The starting design was a 77-residue minibinder directed at a YbhB/YbcL family Raf kinase inhibitor-like protein from the Terrabacteria group. All structures and binding outcomes described here were predicted in silico by a model, and none was measured.

Target sequence: MNEVPENAAAEKELTGVEGTRPWTLTSPAFESGDTIPAKYTEDGEDVSPPLTFADLPPDTAELALICHDPDAPREGGWTHWVVYGMDPSLQGLPEAIPSDERVEEPALIQGENSWGETGYGGPAPPPGKPHRYQFTLYALSERLNLDPGVTKDELEAAVEGRIIGQAMLEGLYGR

Starting binder sequence: QRELEETIKLRYRDKDGIERRAVADLVKEDDDYILEVFARNEDDAEAILRQHKEELEEFLRERARRSKGERRLVVIL

This is the structural model for those sequences.
């Protein structure tokens, strides 16, 4: 039986599940809207930050993640990280994911960042206004089966029509 | 019309001796070719040019050989 309750959406918004996102992307190292610690930038250790995935959509088959700076003075921005092939059972990522094309623990595949290199490259904005570094997690309805080395644009093309959820964690960094 | 033709990856040492990465984009606008070097700051821009300018200018000349337009090497901060 499939009913369209007259106020089902409104009741969900009025209950304890109201309007809050059922799943999130967070980091134990910084809050969304806050400064990314220098450890995760070229001013520090230049390693990926730790991430936490919570309450993924039902029927998620794969996770993908992109870190992108839309404020960079290059047309299309600057992509810092491209990750895919992640199993939906993952609770997150530890910091300092190695720059391998395929990582086994946790299991994931990495694509090409805007430097043309595999893996995470940290913030390195010019002096001035802080840039936004947007970590976007995609919950996908089916597996992509992509080889390593995919760019942001290639990943976005591959996920088209397969996204059943997405969440963003946005950090700032400026010099 | 502005079209990205090619991207070059560079390595350089900054003023503190740290090896860093930079990117340059070769862009064609009508008949003009512009090589845009993206630098983290002014000091790094100077380091990149000191270490690579002749190489970058030769690259630009070679790629723009058949064009009657202008050739420009610019730094983007």
């Amino acid at each position: 039986m499939n009913e369209v309750p007259e106020n089902a959406a409104a009741e969900k918004e009025l209950t304890g599940v109201e309007g809050t996102r059922p799943w999130t992307l967070t980091s134990p190292a910084f809050e969304s809207g806050d400064t990314i610690p220098a450890k995760y930038t070229e001013d520090g250790e230049d390693v990926s930050p730790p991430l936490t995935f919570a309450d993924l959509p039902p029927d998620t088959a794969e996770l993908a993640l992109i870190c992108h700076d839309p404020d960079a003075p290059r047309e299309g921005g600057w992509t810092h990280w491209v990750v895919y092939g992640m199993d939906p059972s993952l609770q997150g990522l530890p910091e300092a994911i190695p720059s391998d094309e395929r990582v086994e623990e946790p299991a994931l595949i990495q694509g090409e960042n805007s430097w043309g290199e595999t893996g995470y490259g940290g913030p390195a904005p010019p002096p001035g206004k802080p840039h936004r570094y947007q970590f976007t997690l995609y919950a996908l309805s089916e597996r992509l089966n992509l080889d390593p080395g995919v760019t942001k644009d290639e990943l976005e093309a591959a996920v088209e029509g397969r996204i059943i959820g997405q969440a963003m964690l946005e950090g700032l960094y400026g010099r | 019309q502005r079209e990205l033709e090619e991207t070059i990856k560079l390595r350089y040492r900054d003023k503190d001796g740290i090896e860093r990465r930079a990117v340059a984009d070769l862009v064609k606008e009508d008949d003009d070719y512009i090589l845009e070097v993206f630098a983290r700051n002014e000091d790094d821009a100077e380091a990149i040019l000191r270490q690579h300018k002749e190489e970058l200018e030769e690259f630009l000349r070679e790629r723009a050989r058949r064009s009657k337009g202008e050739r420009r090497l610019v730094v983007i901060l």

The binder laid its strands against a target surface made mostly of loops, together with the strand residue W78. Binder V23, on strand 2, rested against target W78 and W115, and binder F38, on strand 3, against R74 and W78. Binder I76, on strand 4, met target P73.

Charged residues surrounded these contacts. Binder R2 formed a salt bridge with target E75, and binder D25 with target R74. Binder R11 and R21 both paired with target E117, and R21 also lay against W115. Binder R20 and the loop residue R40 paired with target E42, with R40 also touching A124 and sitting near the like-charged R175. Binder K9 donated a hydrogen bond to the backbone of target G116.

## Trial 1: V23P

The mutation V23P replaced the binder valine that lay against target W78 and W115. The modelled interface improved, and this variant became the best design so far. P23 kept both tryptophan contacts and added target R74, while binder R21 gained a backbone hydrogen bond to target E117. Proline rings often sit well against aromatic faces, so the compact ring probably suited this spot, and its restricted backbone may have helped position strand 2.

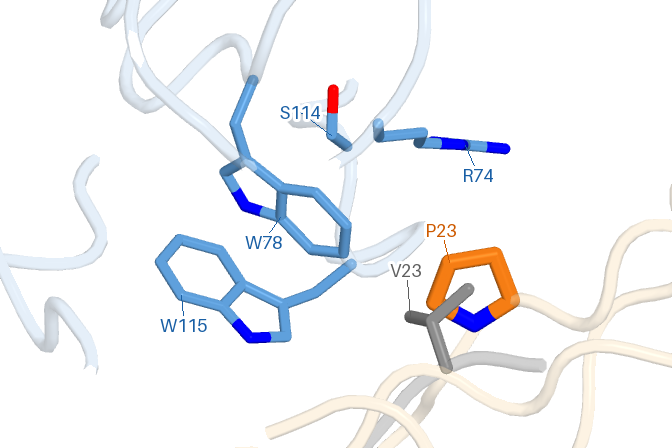
V23P is shown with target R74, W78, S114 and W115, with the old side chain in gray, the new one in orange and target residues in blue. Throughout, dashed lines are the polar contacts of just the one model drawn; the description keeps to bonds found in a majority of the models.

## Trial 2: P23F

P23F put an aromatic side chain where the binder's proline contacted target R74, W78 and W115. Predicted binding was far weaker, and P23 was retained. The variant could not be placed on the target with confidence, so its contacts were unknown. A space that accommodated valine and proline may have been too small for phenylalanine.

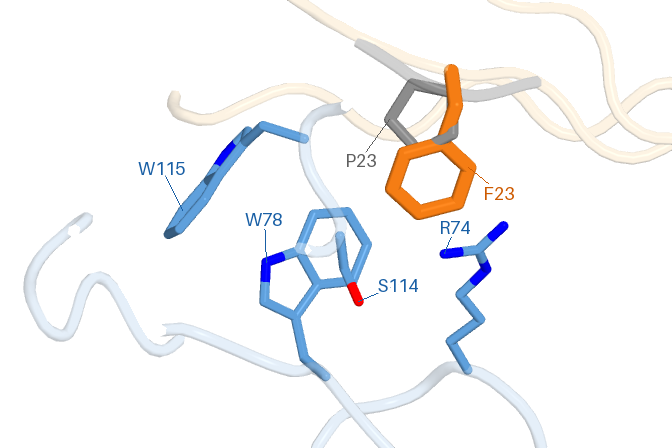
P23F is overlaid on the earlier design's pose, beside target R74, W78, S114 and W115.

## Trial 3: I76L

I76L exchanged the binder isoleucine resting on target P73 for its isomer. The change was computed to be unfavorable and was dropped. L76 made no persistent contact with the target. The two side chains are similar in size and hydrophobicity, so shape was the likely difference: isoleucine branches closer to the backbone, which suits a strand and may have presented a better surface to P73.

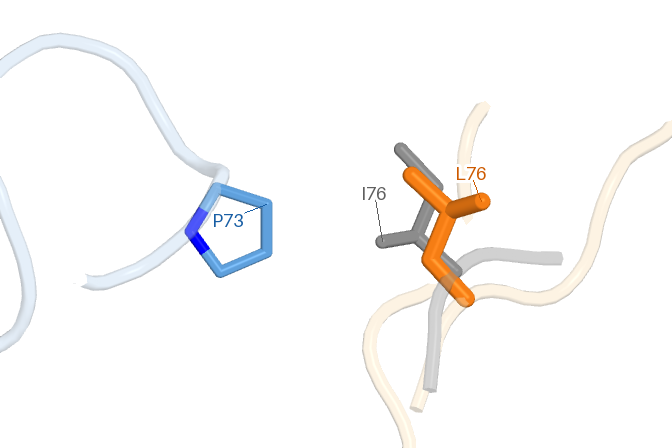
I76L is shown next to target P73.

## Trial 4: R20S+F38Y

R20S+F38Y changed two binder residues. In the best design so far, R20 only grazed target E117, whereas F38 lay against target R74 and W78. The variant was expected to be a weaker binder, and neither mutation was kept. S20 still grazed E117 and Y38 met the same partners as F38, so the contacts did not explain the loss. Removing a positive charge near an acidic patch or adding a hydroxyl at a packed site could each have contributed.

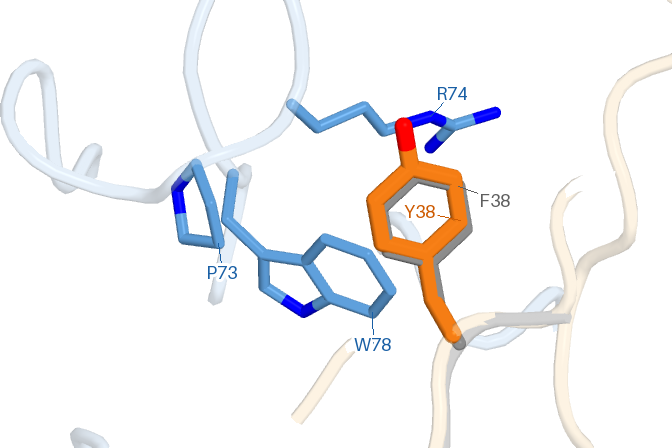
F38Y is shown with target P73, R74 and W78.

## Trial 5: A22V+R40Q

In A22V+R40Q, the binder's alanine had been in marginal contact with target W115. Its arginine had by this stage formed salt bridges with target E42 and E117 and lain against W115. The modelled interface deteriorated, and the pair was discarded.

V22 remained marginal, and Q40 merely brushed W115 and A124. Binder R21 lost its backbone hydrogen bond to E117, although binder R20 picked up a salt bridge with E42 and K9 settled against target G116. Losing the charge that linked the two glutamates was a plausible cause, but neither mutation was tested alone.

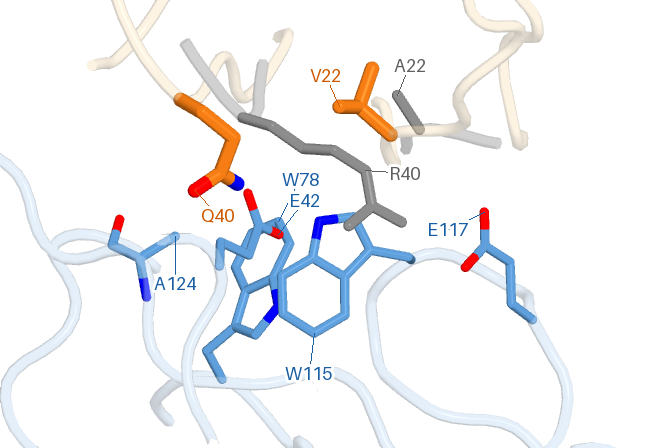
R40Q and A22V are shown with target E42, W78, W115, E117 and A124.

## Trial 6: F38M

F38M substituted a flexible chain for the binder ring that contacted target R74 and W78. This was computed to be strongly unfavorable, so F38 stayed. M38 reached the same target residues, which suggested that the quality of the contact mattered. A flat, rigid ring can engage both an arginine's guanidinium group and a tryptophan in ways that methionine reproduces poorly.

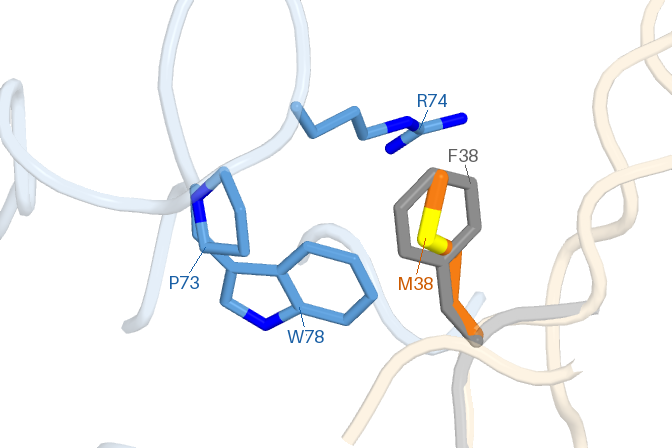
F38M is shown among target P73, R74 and W78.

## Trial 7: K9A+F38L

K9A+F38L removed the binder lysine, which now formed a salt bridge with target E112, along with the ring facing target R74 and W78. Predicted binding was much weaker, and both original residues were retained. No reliable binding arrangement emerged. The result was consistent with a need for an aromatic ring at position 38, as F38M had suggested, but the missing lysine may also have mattered.

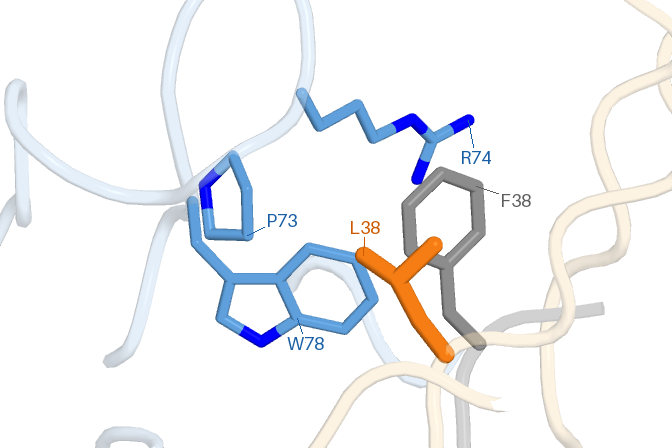
F38L is shown alongside target P73, R74 and W78.

## Trial 8: T7Q+R21M

T7Q+R21M altered binder T7, which lightly touched target R74, and binder R21. The arginine lay along target E117, hydrogen-bonded to it through its own backbone, and also hydrogen-bonded to the backbone of target G116. The variant was expected to bind more weakly and was not carried forward. Q7 remained peripheral, and M21 preserved the E117 contacts but lacked the bond to G116. Methionine can mimic arginine's aliphatic stem but not its polar tip, which may account for the loss, although a cost from T7Q was not excluded.

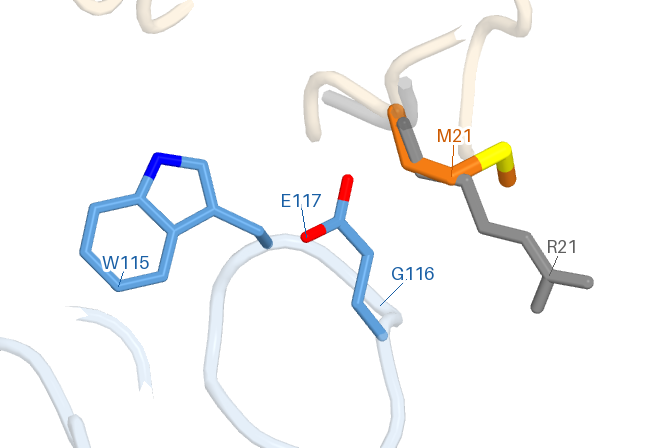
R21M is shown with target W115, G116 and E117.

## Trial 9: D25T+L77Y

D25T+L77Y replaced the binder aspartate paired with target R74 and the C-terminal leucine that skimmed target P73 and P126. The modelled interface deteriorated sharply, and the best design so far was unchanged. The variant's position on the target was too uncertain to assign contacts. Threonine could not supply the negative charge that had complemented R74, a likely cost, but the effect of the bulkier tyrosine could not be separated from it.

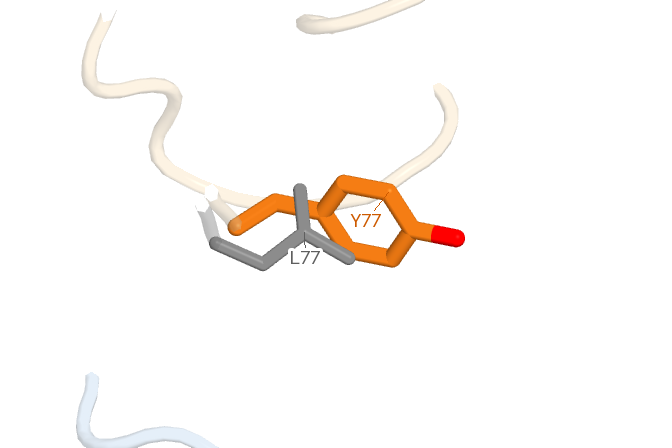
L77Y is overlaid on the earlier design's pose, with no target residue close enough to be drawn.

## Trial 10: T7R

T7R placed a long, positive side chain on strand 1 of the binder, where threonine had made only slight contact with target R74. Predicted binding was far weaker, and the mutation was rejected. R7 hydrogen-bonded to the backbone of target E75, and binder K9 gained contact with G116, but R7 also pressed against R74. Repulsion or crowding between the two arginines probably outweighed the added contacts.

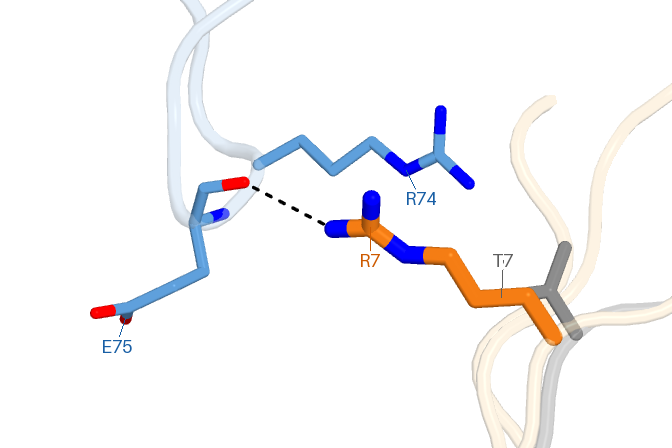
T7R is shown with target R74 and E75.

## Trial 11: R40P

R40P changed the binder loop arginine that bridged target E42 and E117 and leaned on W115. The substitution was computed to be highly unfavorable, and R40 was kept. The model found no dependable placement for this variant. Proline lacks the charge and reach for those salt bridges and may also have distorted the loop. Together with the earlier variant containing R40Q, this pointed to a preference for a long, positive side chain here.

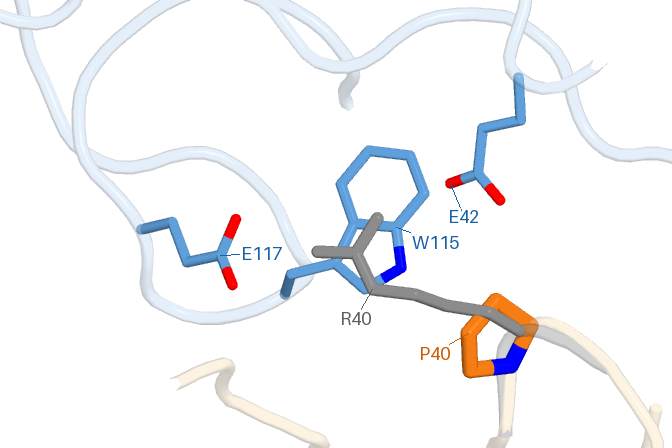
R40P is overlaid on the earlier design's pose, near target E42, W115 and E117.

## Trial 12: K9L+I76D

K9L+I76D replaced the binder lysine paired with target E112 and the isoleucine contacting target P73. The resulting design was expected to be a much weaker binder and was set aside. L9 lay against target G116 with no salt bridge, D76 had no lasting target contact, and binder R21 no longer rested along E117. Each mutation put mismatched chemistry opposite its former partner, a hydrocarbon for a glutamate and a carboxylate for a proline, so both may have contributed.

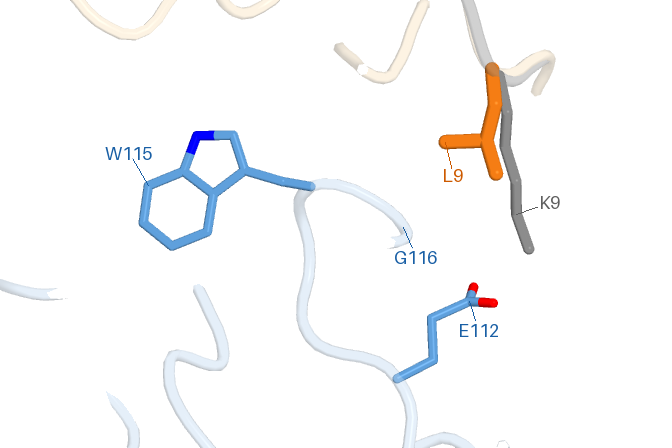
K9L is shown with target E112, W115 and G116.

## Trial 13: A22T

A22T enlarged the strand 2 binder residue at the fringe of target W115. Predicted binding was stronger, and the variant became the best design so far. T22 made fuller contact with W115, and the backbones of the two residues formed a hydrogen bond. Threonine favors extended strands and may have helped align the binder with this target loop. Branching alone was not clearly sufficient, because the similarly shaped valine had made neither contact, albeit in the presence of R40Q.

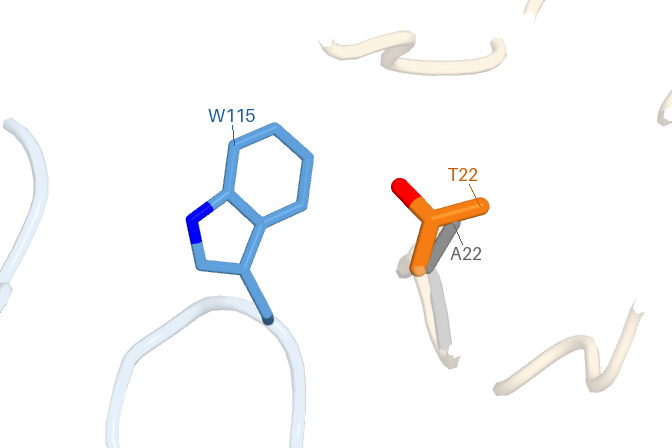
A22T is shown beside target W115.

## Trial 14: L77I

L77I altered the binder's last residue, which lay just within reach of target P73 and P126. The modelled interface was essentially unchanged in quality, and L77 was retained. I77 kept only a faint contact with P126. Neither isomer engaged the target closely, which probably explained the indifference to branching.

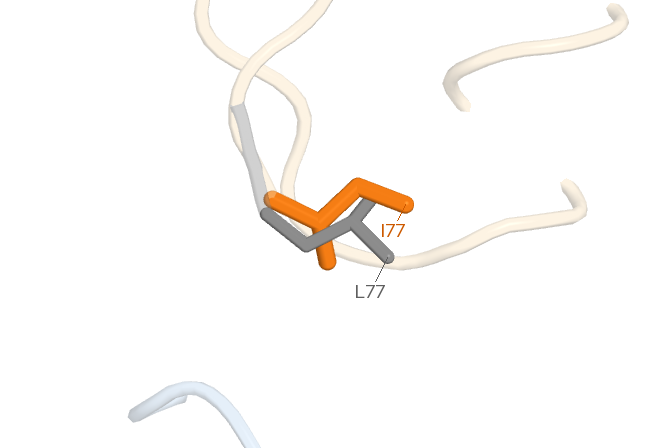
L77I is shown with no target residue near enough to be drawn.

## Trial 15: L4R+L77R

L4R+L77R introduced arginines at binder L4, which had no consistent target contact, and L77, which skimmed target P73 and P126. The pair was computed to be favorable, and both mutations entered the best design so far.

R77 lay against target P127, and binder R40 gained a backbone hydrogen bond to target R175. These additions may have driven the gain, as might a general attraction to the acidic target. However, R4 sat near target R74 and R77 near target R175, both like-charge pairings, so the contacts offered only a partial explanation. Neither mutation could be credited individually.

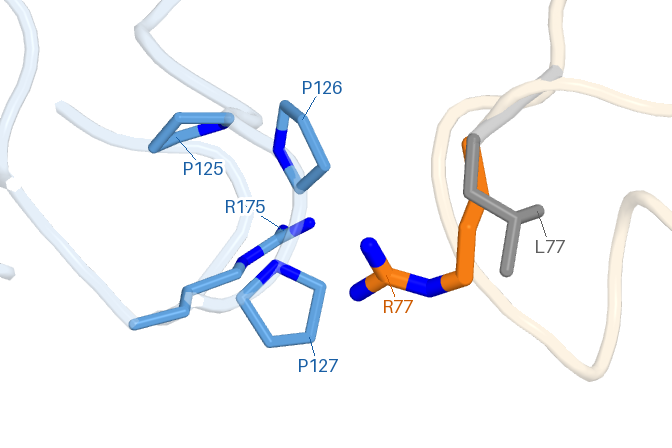
L77R is shown with target P125, P126, P127 and R175.

## Trial 16: R20S+I76L

R20S+I76L combined two previously tried binder mutations, at the arginine grazing target E117 and the isoleucine resting on target P73. The modelled interface deteriorated markedly, and neither was adopted. Both new residues lacked stable target contacts. Binder R21 lost its backbone hydrogen bond to E117 and P23 lost contact with W115, although binder R2 regained a salt bridge with target E75. I76L alone had been unfavorable in an earlier design and probably contributed again, while the disturbance along strand 2 suggested a possible supporting role for R20.

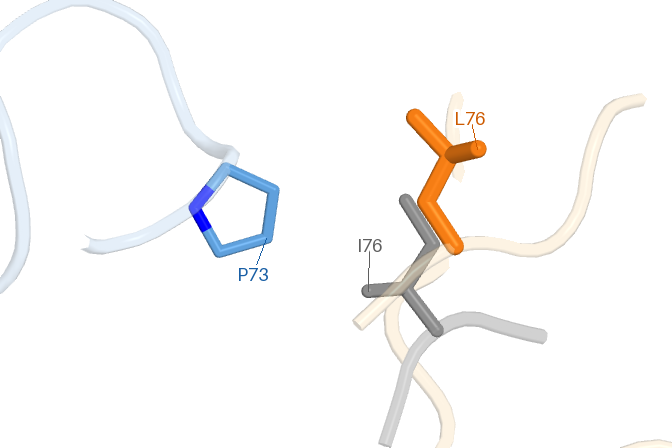
I76L is shown with target P73.

## Trial 17: R20D+R77Q

R20D+R77Q reversed the charge of binder R20, at the edge of target E117, and neutralized binder R77, which lay against target P127 near R175. The variant was expected to be a far weaker binder, and both arginines stayed. It could not be positioned reliably on the target. An aspartate near E117 may have been repelled, and glutamine may have lost the P127 contact, but the two effects were not separated.

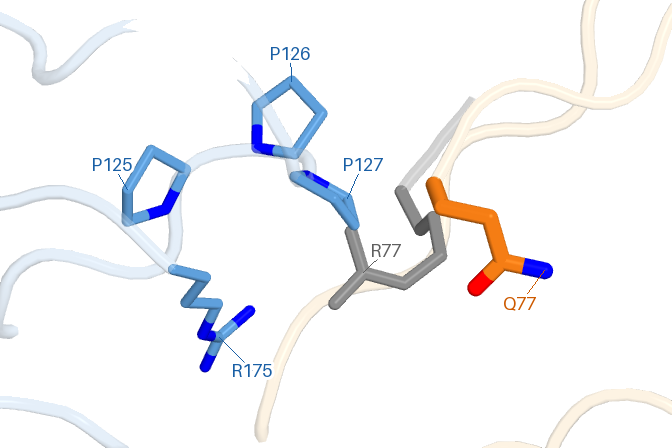
R77Q is overlaid on the earlier design's pose, with target P125, P126, P127 and R175.

## The final design

The best design overall came from trial 15 and carried L4R+A22T+V23P+L77R. Its predicted binding was far stronger than that of the starting design, and its interface was modelled with confidence.

Final binder sequence: QREREETIKLRYRDKDGIERRTPADLVKEDDDYILEVFARNEDDAEAILRQHKEELEEFLRERARRSKGERRLVVIR

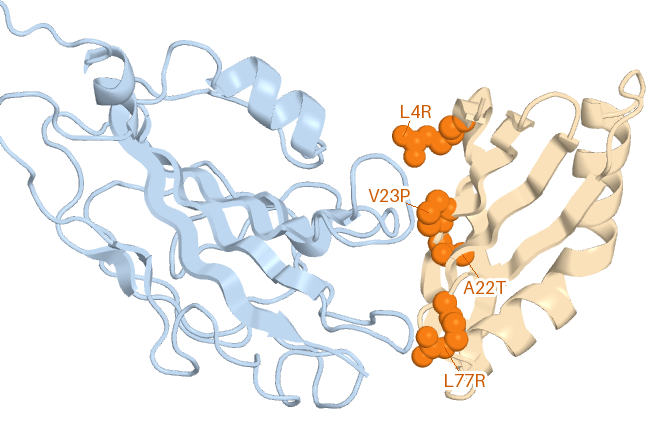
The whole final complex is shown with the target in pale blue, the binder in pale orange and the side chains that differ from the start as orange spheres.

## What the predictions favored

The predictions favored close shape matching around target R74, W78 and W115. This meant a compact proline at binder position 23, threonine at 22 and phenylalanine at 38, with isoleucine at 76 to meet target P73. Around this center, the favored design placed binder R40 between target E42 and E117, K9 opposite E112, D25 opposite R74, and R21 along G116 and E117. Support for K9, R21, D25 and the peripheral R20 came only from paired mutations, and the arginines at positions 4 and 77 were introduced only together.

The changes to avoid, by these predictions, were a bulky ring at binder position 23, loss of the ring at 38, leucine at 76, proline at 40, and removal of the charges that complemented the target. Positive charge near target R74 depended on placement: it was accommodated at binder position 4 but computed to be strongly unfavorable at position 7, where the side chain pressed directly against that arginine.